# A nanobody against a pirin domain, side chain by side chain

The surface we are looking at is a patch of beta strands and the loops that join them, where prolines and valines lie among charged side chains. It belongs to a pirin N-terminal domain-containing protein from Actinomycetes, and the binder covering it is a nanobody. Every structure and verdict here comes from computing the interface, with no experiment behind it.

Our target: MSDPDQTGVLAPDDGSLGPLLRVSDDRLAPGQGYGTHEHAAVDVVAVVLAGSLRHRWGDGAVMAAGDVAVLRAGTGLVHDECADDDGARVLQCYLRPADPTAPPGHEVHRAVAGPVDLGRPDAVLWVRRAAPGVPVEVPAGLLLQAGARTTAGRHDGGQVVPSEQVTLVLWQLETGRPAWALEQP

Our starting nanobody: EVQLVESGGGLVQPGGSLRLSCAASGFTSVGNSLIGWVRRAPGKGEELVAYMFADLGITWYADSVKGRFTISADISKNTAYLQMNSLRVEDTAVYYCARIRSSGEKDGDYDYWGQGTLVTVSS

This is the structural model for those sequences.
């Protein structure tokens, strides 16, 4: 069993993207998974770009293309994620936890086309799939365009006309750190 | 119980203005919620025309209303507003205020919405 093909999209280390710490564009072959592993004190937002991904924690969940899953690790959880028969492609977005002392939780938003409430005061997510040549009105924020590859850049809002089939992902973030988030060793 | 109550609709001539209000009550603060205005017109589907997340200073407008409509909030009154200027006949619709959990391609996943307020733009 091999590890998923993970491509780093961004990983700022200076707080310039507020709570957003890392984005990875992951490709999983049919039946391939990350393996059983542990998270604590992190929130992970999975944007499913293609195929389907099975999350094994509690009663479990299946996330299909167009779905957005929010994992709040909180005090800690052990889980596994693996692709079903069609494989999967997933943007895995890692955030500073909204509440690192809360019990763990997981929720799935189905067939997203627009804003998503993440239940936290410092981040809003917006997602839309777009056909080539078709204009899409996007909000301002950090724009990820997930086509053949995923690119990232700031966008002031307005129309985007993709040159290929893409998933457009906007992160709308509080870019300053609150004083409690400036932990220093 | 959470409630959203819209008001401010009416009959207006093309080029006119209206201000819609959405009074929220219950547990929800308009400041830390995704609040949107959704409209439905005869023969048309549902359209999300604007949303905001006021505590982050976030607003968004559909292309059909950008530059003419402004969404805003008064946090102390737990009330959202839609200022509609330069109204056109095609803006005629019932307007709903909604708290958005997530938006979908054909229908949104809205936790709560009001009864709607009718806006008619006609000469």
């Amino acid at each position: 069993m091999s590890d998923p093909d993970q491509t780093g999209v961004l990983a700022p280390d200076d707080g310039s993207l507020g709570p957003l710490l890392r984005v990875s564009d992951d490709r999983l072959a049919p039946g391939q998974g990350y393996g059983t592993h542990e998270h604590a004190a992190v929130d992970v937002v999975a944007v499913v770009l293609a195929g389907s991904l099975r999350h094994r924690w509690g009663d479990g969940a299946v996330m299909a293309a167009g779905d957005v899953a929010v994992l709040r690790a909180g005090t800690g959880l052990v889980h596994d994620e693996c692709a079903d028969d069609d494989g999967a492609r997933v943007l895995q977005c890692y955030l500073r936890p909204a509440d690192p002392t809360a019990p763990p939780g997981h929720e799935v938003h189905r067939a997203v086309a627009g804003p998503v409430d993440l239940g936290r005061p410092d981040a809003v997510l917006w997602v839309r799939r777009a056909a080539p040549g078709v204009p899409v009105e996007v909000p301002a924020g950090l724009l990820l365009q997930a086509g053949a590859r995923t690119t990232a850049g700031r966008h002031d809002g307005g129309q985007v006309v993709p040159s290929e089939q893409v998933t457009l992902v906007l992160w709308q973030l509080e870019t300053g750190r609150p004083a409690w988030a400036l932990e220093q060793p | 119980e959470v409630q959203l109550v819209e008001s401010g609709g009416g009959l207006v001539q093309p080029g006119g203005s209206l201000r819609l209000s959405c009074a929220a009550s219950g547990f929800t603060s308009v400041g830390n919620s995704l609040i949107g205005w959704v409209r439905r017109a005869p023969g048309k589907g549902e359209e999300l025309v604007a949303y905001m997340f006021a505590d982050l200073g976030i607003t968004w407008y559909a292309d059909s209303v950008k530059g003419r409509f402004t969404i805003s909030a008064d946090i102390s009154k737990n009330t959202a507003y839609l200022q509609m200027n330069s109204l056109r006949v095609e803006d005629t619709a019932v307007y709903y205020c909604a708290r958005i959990r997530s938006s979908g391609e054909k229908d949104g996943d809205y936790d709560y919405w009001g009864q709607g307020t009718l806006v008619t733009v006609s000469s």

Numbering runs sequentially along each chain, without an antibody scheme. We compare each design with the parent, meaning the best variant up to that point.

## 1. L34->P and I100->L

In CDR1, L34 rests against target P115, V116, D117 and V124, while I100 in CDR3 touches target P115. Changing both brings a large predicted loss, and we keep the parent.

The nanobody can no longer be placed reliably. Proline may distort the backbone, but we cannot separate the two mutations.

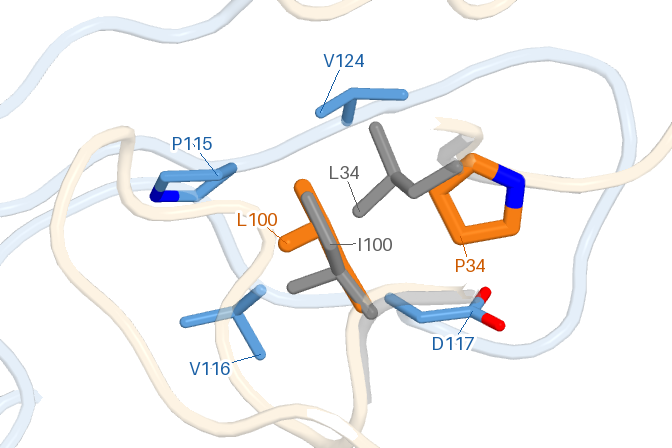
L34->P and I100->L are laid onto the parent's pose, with old side chains gray, new ones orange, and target P115, V116, D117 and V124 blue. Here and below, any dashes link polar atoms that lie close in one sampled model; only those that persist from model to model count as bonds in the text.

## 2. I58->V and G104->S

I58 in CDR2 meets target V124 and Q172, and G104 in CDR3 grazes target A111 and A113. The result is a large predicted gain, and this becomes the parent.

V58 keeps only target Q172, while S104 also brushes target R110. Nearby, binder L56 now reaches target V124, so perhaps the shorter valine lets its neighbor settle in.

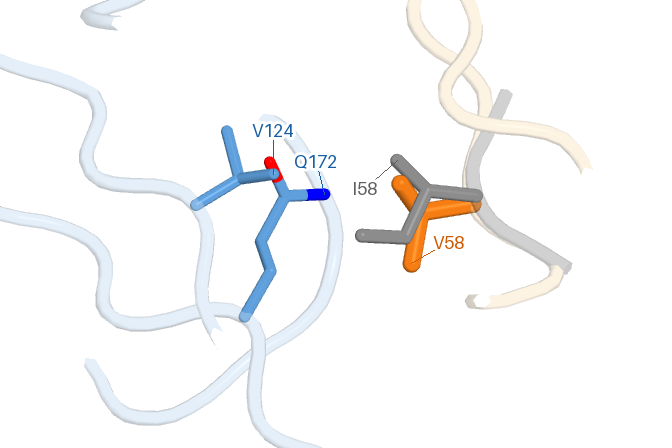
I58->V is shown beside target V124 and Q172.

## 3. M52->F and S104->G

M52 in CDR2 has no lasting contact, and S104 only skims target R110, A111 and A113. This pair is predicted to be neutral, so the parent stands.

F52 also finds no steady partner, and G104 stays at the fringe. Unless the mutations cancel, the earlier gain probably owes more to V58 than to S104.

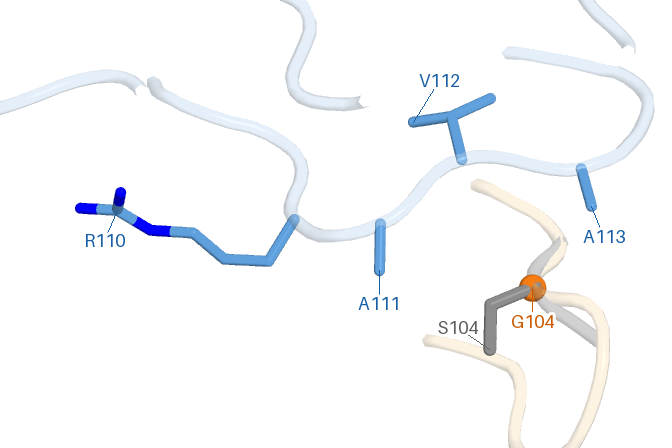
S104->G appears with target R110, A111, V112 and A113.

## 4. D55->R

Now we reverse the charge of D55, a CDR2 residue without a steady partner. The mutation is predicted to be beneficial, and we carry it forward.

R55 lies against target P121 and forms a salt bridge with target E174, while binder N32 also reaches that proline. A long, positive side chain plausibly suits this acidic neighborhood better than a short, negative one.

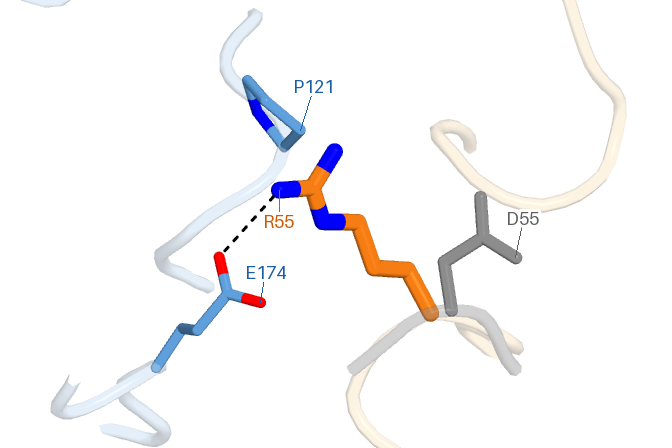
D55->R is drawn with target P121 and E174.

## 5. R55->M and E105->V

R55 holds target P121 and E174, and E105 in CDR3 leans on target A113. Here the predicted loss is large, and neither mutation is kept.

There is no trustworthy pose to inspect. Methionine cannot make the salt bridge, which may matter, although valine could also be responsible.

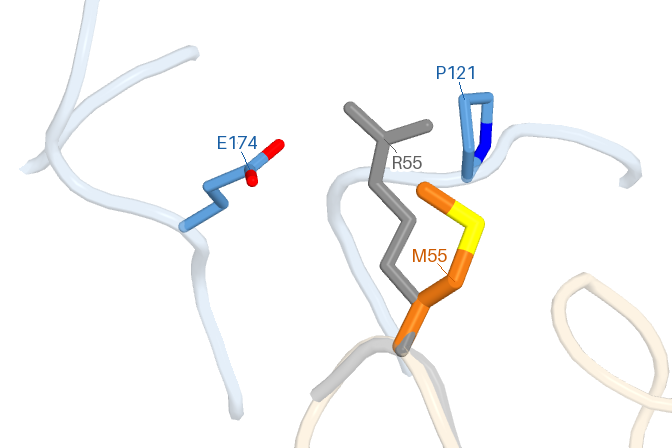
R55->M is laid onto the parent's pose near target P121 and E174.

## 6. Y51->W and S103->T

Y51 in CDR2 touches target P115, and S103 in CDR3 makes backbone-to-backbone hydrogen bonds with target A113 and P115. The prediction is essentially unchanged, and so is our parent.

W51 adds target W126. T103 keeps the backbone pairing, adds a hydrogen bond to the backbone of target A113 and touches target P115. Extra contacts, then, need not improve a design.

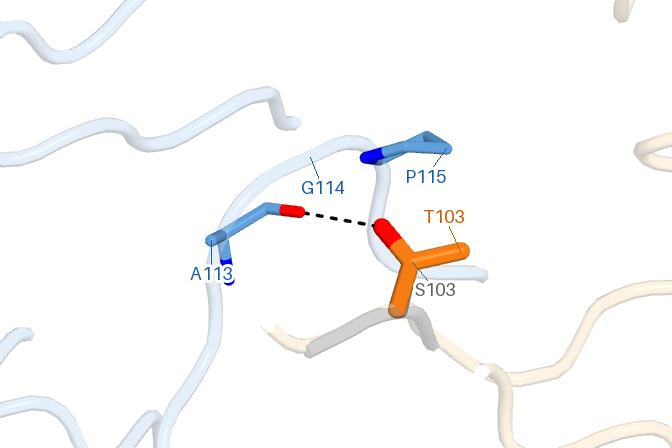
S103->T sits alongside target A113, G114 and P115.

## 7. S102->V

S102 in CDR3 nestles against target H109 and V116, hydrogen bonding to the histidine. Valine is predicted to be deleterious, so serine stays.

V102 still touches target H109, but loses the hydrogen bond and trades target V116 for V112. This spot seems to prefer a small polar group.

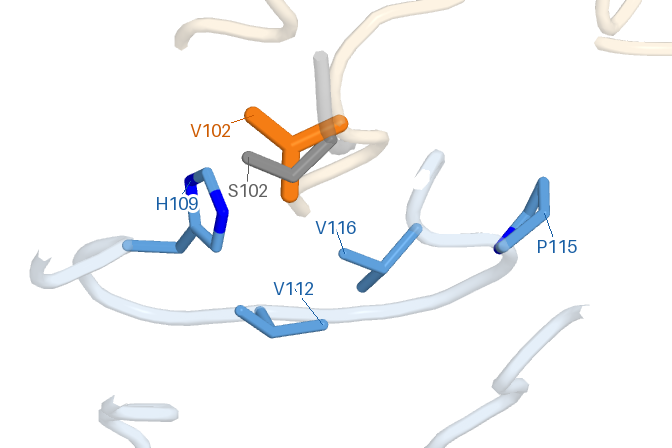
S102->V is shown among target H109, V112, P115 and V116.

## 8. S103->V

We make the same substitution next door, where S103 pairs with the backbone of target A113 and P115. It gives a predicted gain and a new parent.

V103 preserves the pairing and presses on target P115, while binder R101 gains packing against target D117. Threonine touches that proline too, so the advantage may lie in a side chain that is both strand-favoring and wholly nonpolar.

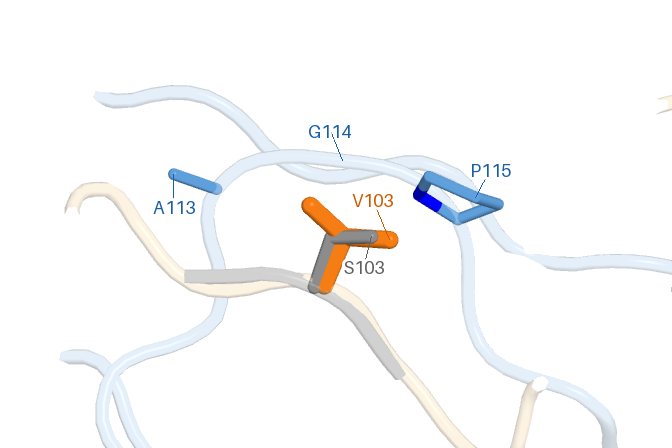
S103->V appears beside target A113, G114 and P115.

## 9. F53->I

The ring of F53, in CDR2, spans target P121 and V124. With isoleucine we see a large predicted loss, and we retain phenylalanine.

I53 reaches only target V124. Binder N32 also loses target P121, and binder L34 loses target V116 and D117. The broad ring probably helps seat CDR1 as well as its own loop.

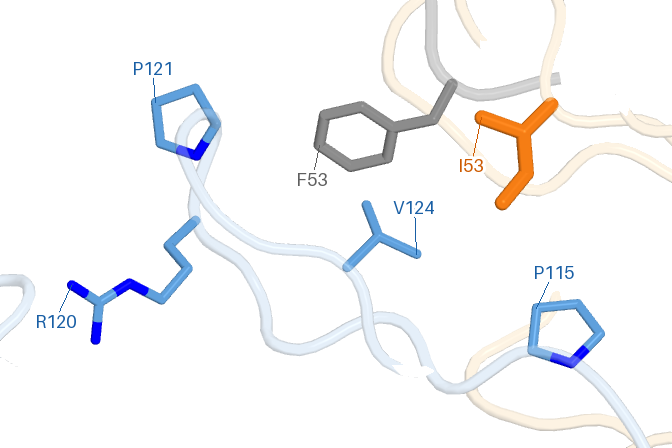
F53->I is drawn with target P115, R120, P121 and V124.

## 10. I100->V

In this parent, I100 just brushes target D117. Shortening it is predicted to be neutral, and the mutation is left behind.

V100 makes the same glancing contact, suggesting that the missing methyl group does little at the interface.

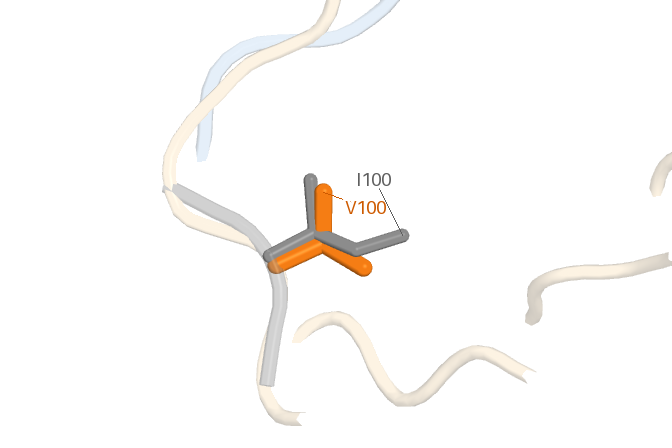
I100->V is shown with no target residue near enough to draw.

## 11. I100->W and E105->L

Again we start from I100, at the edge of target D117, and E105, against target A113. The combination is predicted to be strongly deleterious, leaving the parent in place.

No dependable pose emerges. Tryptophan may crowd the base of CDR3, though both designs with a hydrophobic residue at binder position 105 fare this way. Neither isolates the cause.

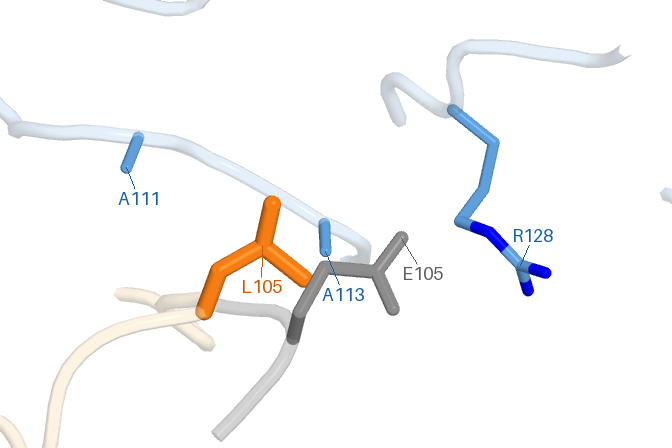
E105->L appears with target A111, A113 and R128.

## 12. T28->L

T28 lies in CDR1 and makes no consistent contact. Leucine brings neither a predicted gain nor a loss, so we keep threonine.

L28 likewise stays clear of the target, which probably explains the indifference, even though binder R101 shifts from target D117 to H109.

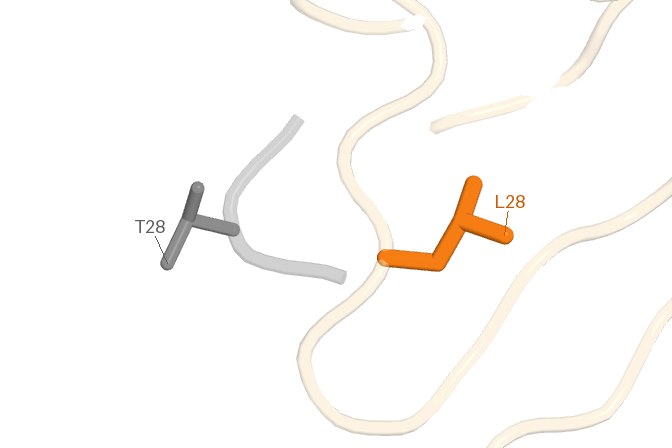
T28->L is shown with the parent laid onto the new pose and no target residue close enough to draw.

## 13. L56->F

Back in CDR2, L56 fits against target D122, A123, V124 and E174. Enlarging it produces a predicted loss, and leucine remains.

F56 gives up target D122 and E174 for Q172, with which it makes a backbone hydrogen bond. Binder N32 and L34 lose contacts as well, so the ring may be too bulky for the parent's fit.

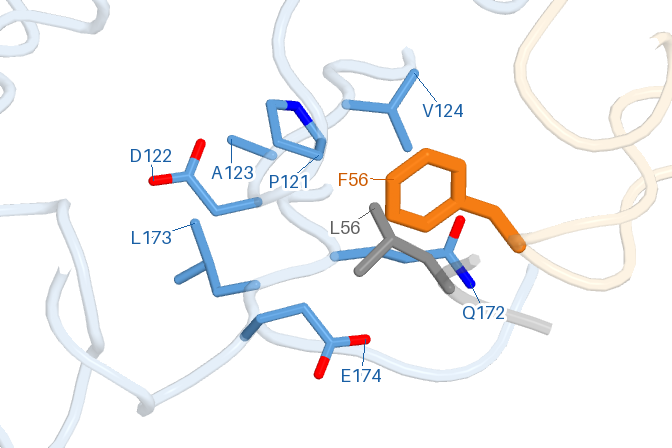
L56->F is drawn with target P121 to V124 and Q172 to E174.

## 14. N32->M

N32 in CDR1 rests on target P121. Methionine is predicted to be neutral, and the parent carries on.

M32 touches the same proline. Apparently a polar or a nonpolar side chain can serve here.

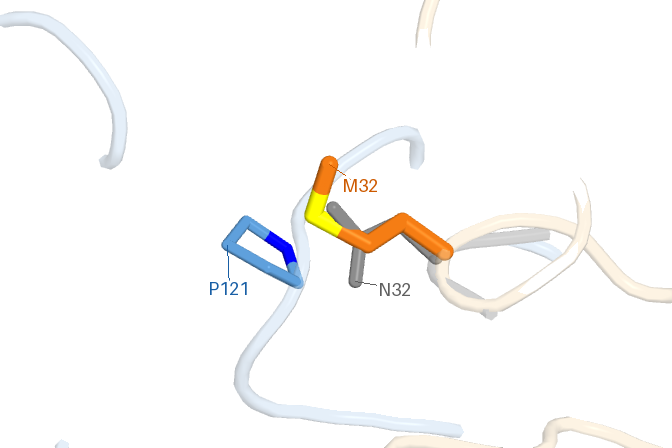
N32->M sits next to target P121.

## 15. V103->A and E105->S

V103 covers target P115 while pairing with the target backbone, and E105 touches target A113. Together the mutations are predicted to be deleterious, and we take neither.

A103 retains the pairing and the proline contact, and S105 gains a backbone hydrogen bond with target A111. Binder R101, however, loses its salt bridge to target D117. That also happens in neutral design 12, so the contacts offer no clear explanation.

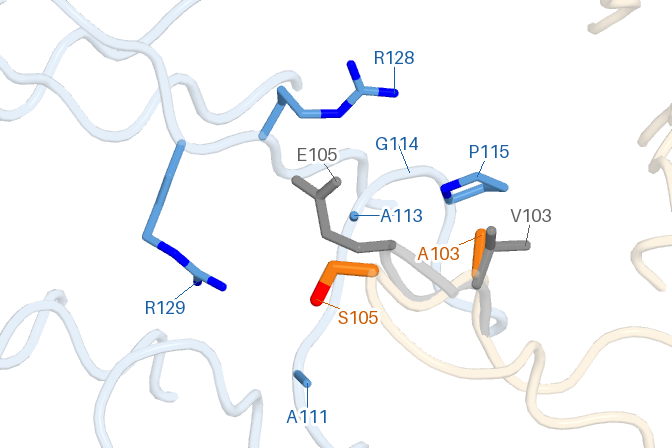
V103->A and E105->S appear with target A111, A113, G114, P115, R128 and R129.

## 16. S33->T and L56->K

S33 in CDR1 has no stable partner, while L56 lies on target D122, A123, V124 and E174. A large predicted loss follows, and the parent holds.

T33 hydrogen bonds to target D117, and K56 forms a salt bridge with target E174. Yet K56 leaves target D122 and A123, and binder N32 and L34 lose contacts. The new polar bonds may not repay the lost packing, although either mutation could be at fault.

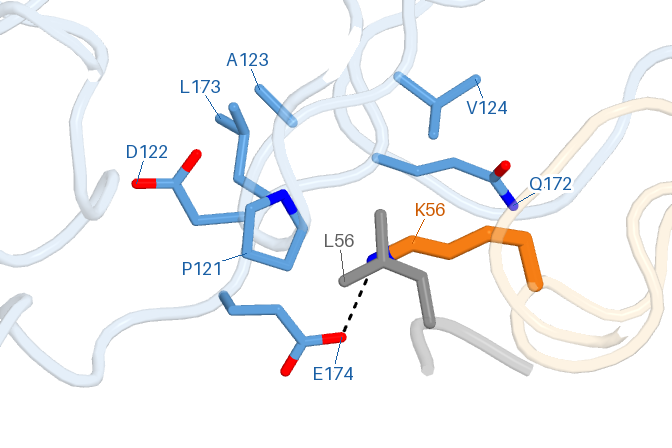
L56->K is shown with target P121 to V124 and Q172 to E174.

## What this target asks of a binder

The highest-ranked variant is design 8. It carries D55->R, I58->V, S103->V and G104->S, for a large predicted gain over the start and a confidently modelled interface.

Its sequence: EVQLVESGGGLVQPGGSLRLSCAASGFTSVGNSLIGWVRRAPGKGEELVAYMFARLGVTWYADSVKGRFTISADISKNTAYLQMNSLRVEDTAVYYCARIRSVSEKDGDYDYWGQGTLVTVSS

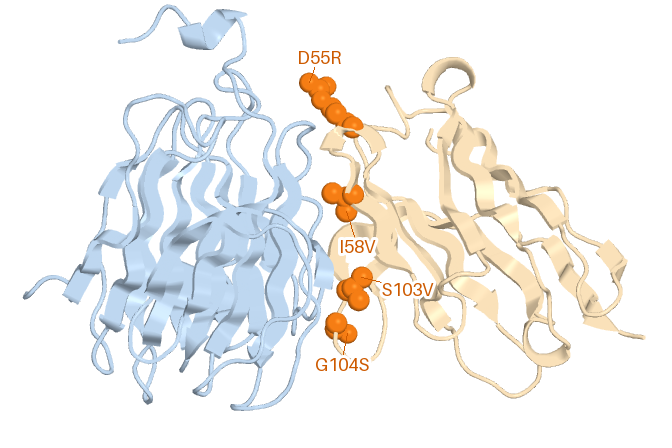
The whole final complex shows the target in pale blue, the binder in pale orange, and side chains that differ from the start as orange spheres.

The predictions favor a CDR3 that pairs with the target backbone, through binder R101 at target D117 and binder V103 at target A113 and P115. Along this stretch they prefer a small hydrogen-bonding serine at binder position 102, facing target H109, and a branched, nonpolar valine at 103.

In CDR2, they favor aromatic F53 across target P121 and V124, medium-sized L56 against target D122 to V124, and positive R55 near target E174, probably helped by compact V58. From CDR1, hydrophobic L34 covers target P115 to D117. Binder positions 28 and 32 tolerate the substitutions we have seen, and 100 accepts valine.

The predictions argue against removing the ring at binder position 53, adding one at 56, or putting valine at 102. Proline at 34, lysine at 56, tryptophan at 100 and replacements for E105 also deserve caution, though each appears only alongside another mutation. On this surface, a new contact seems worth having mainly when the packing around it survives.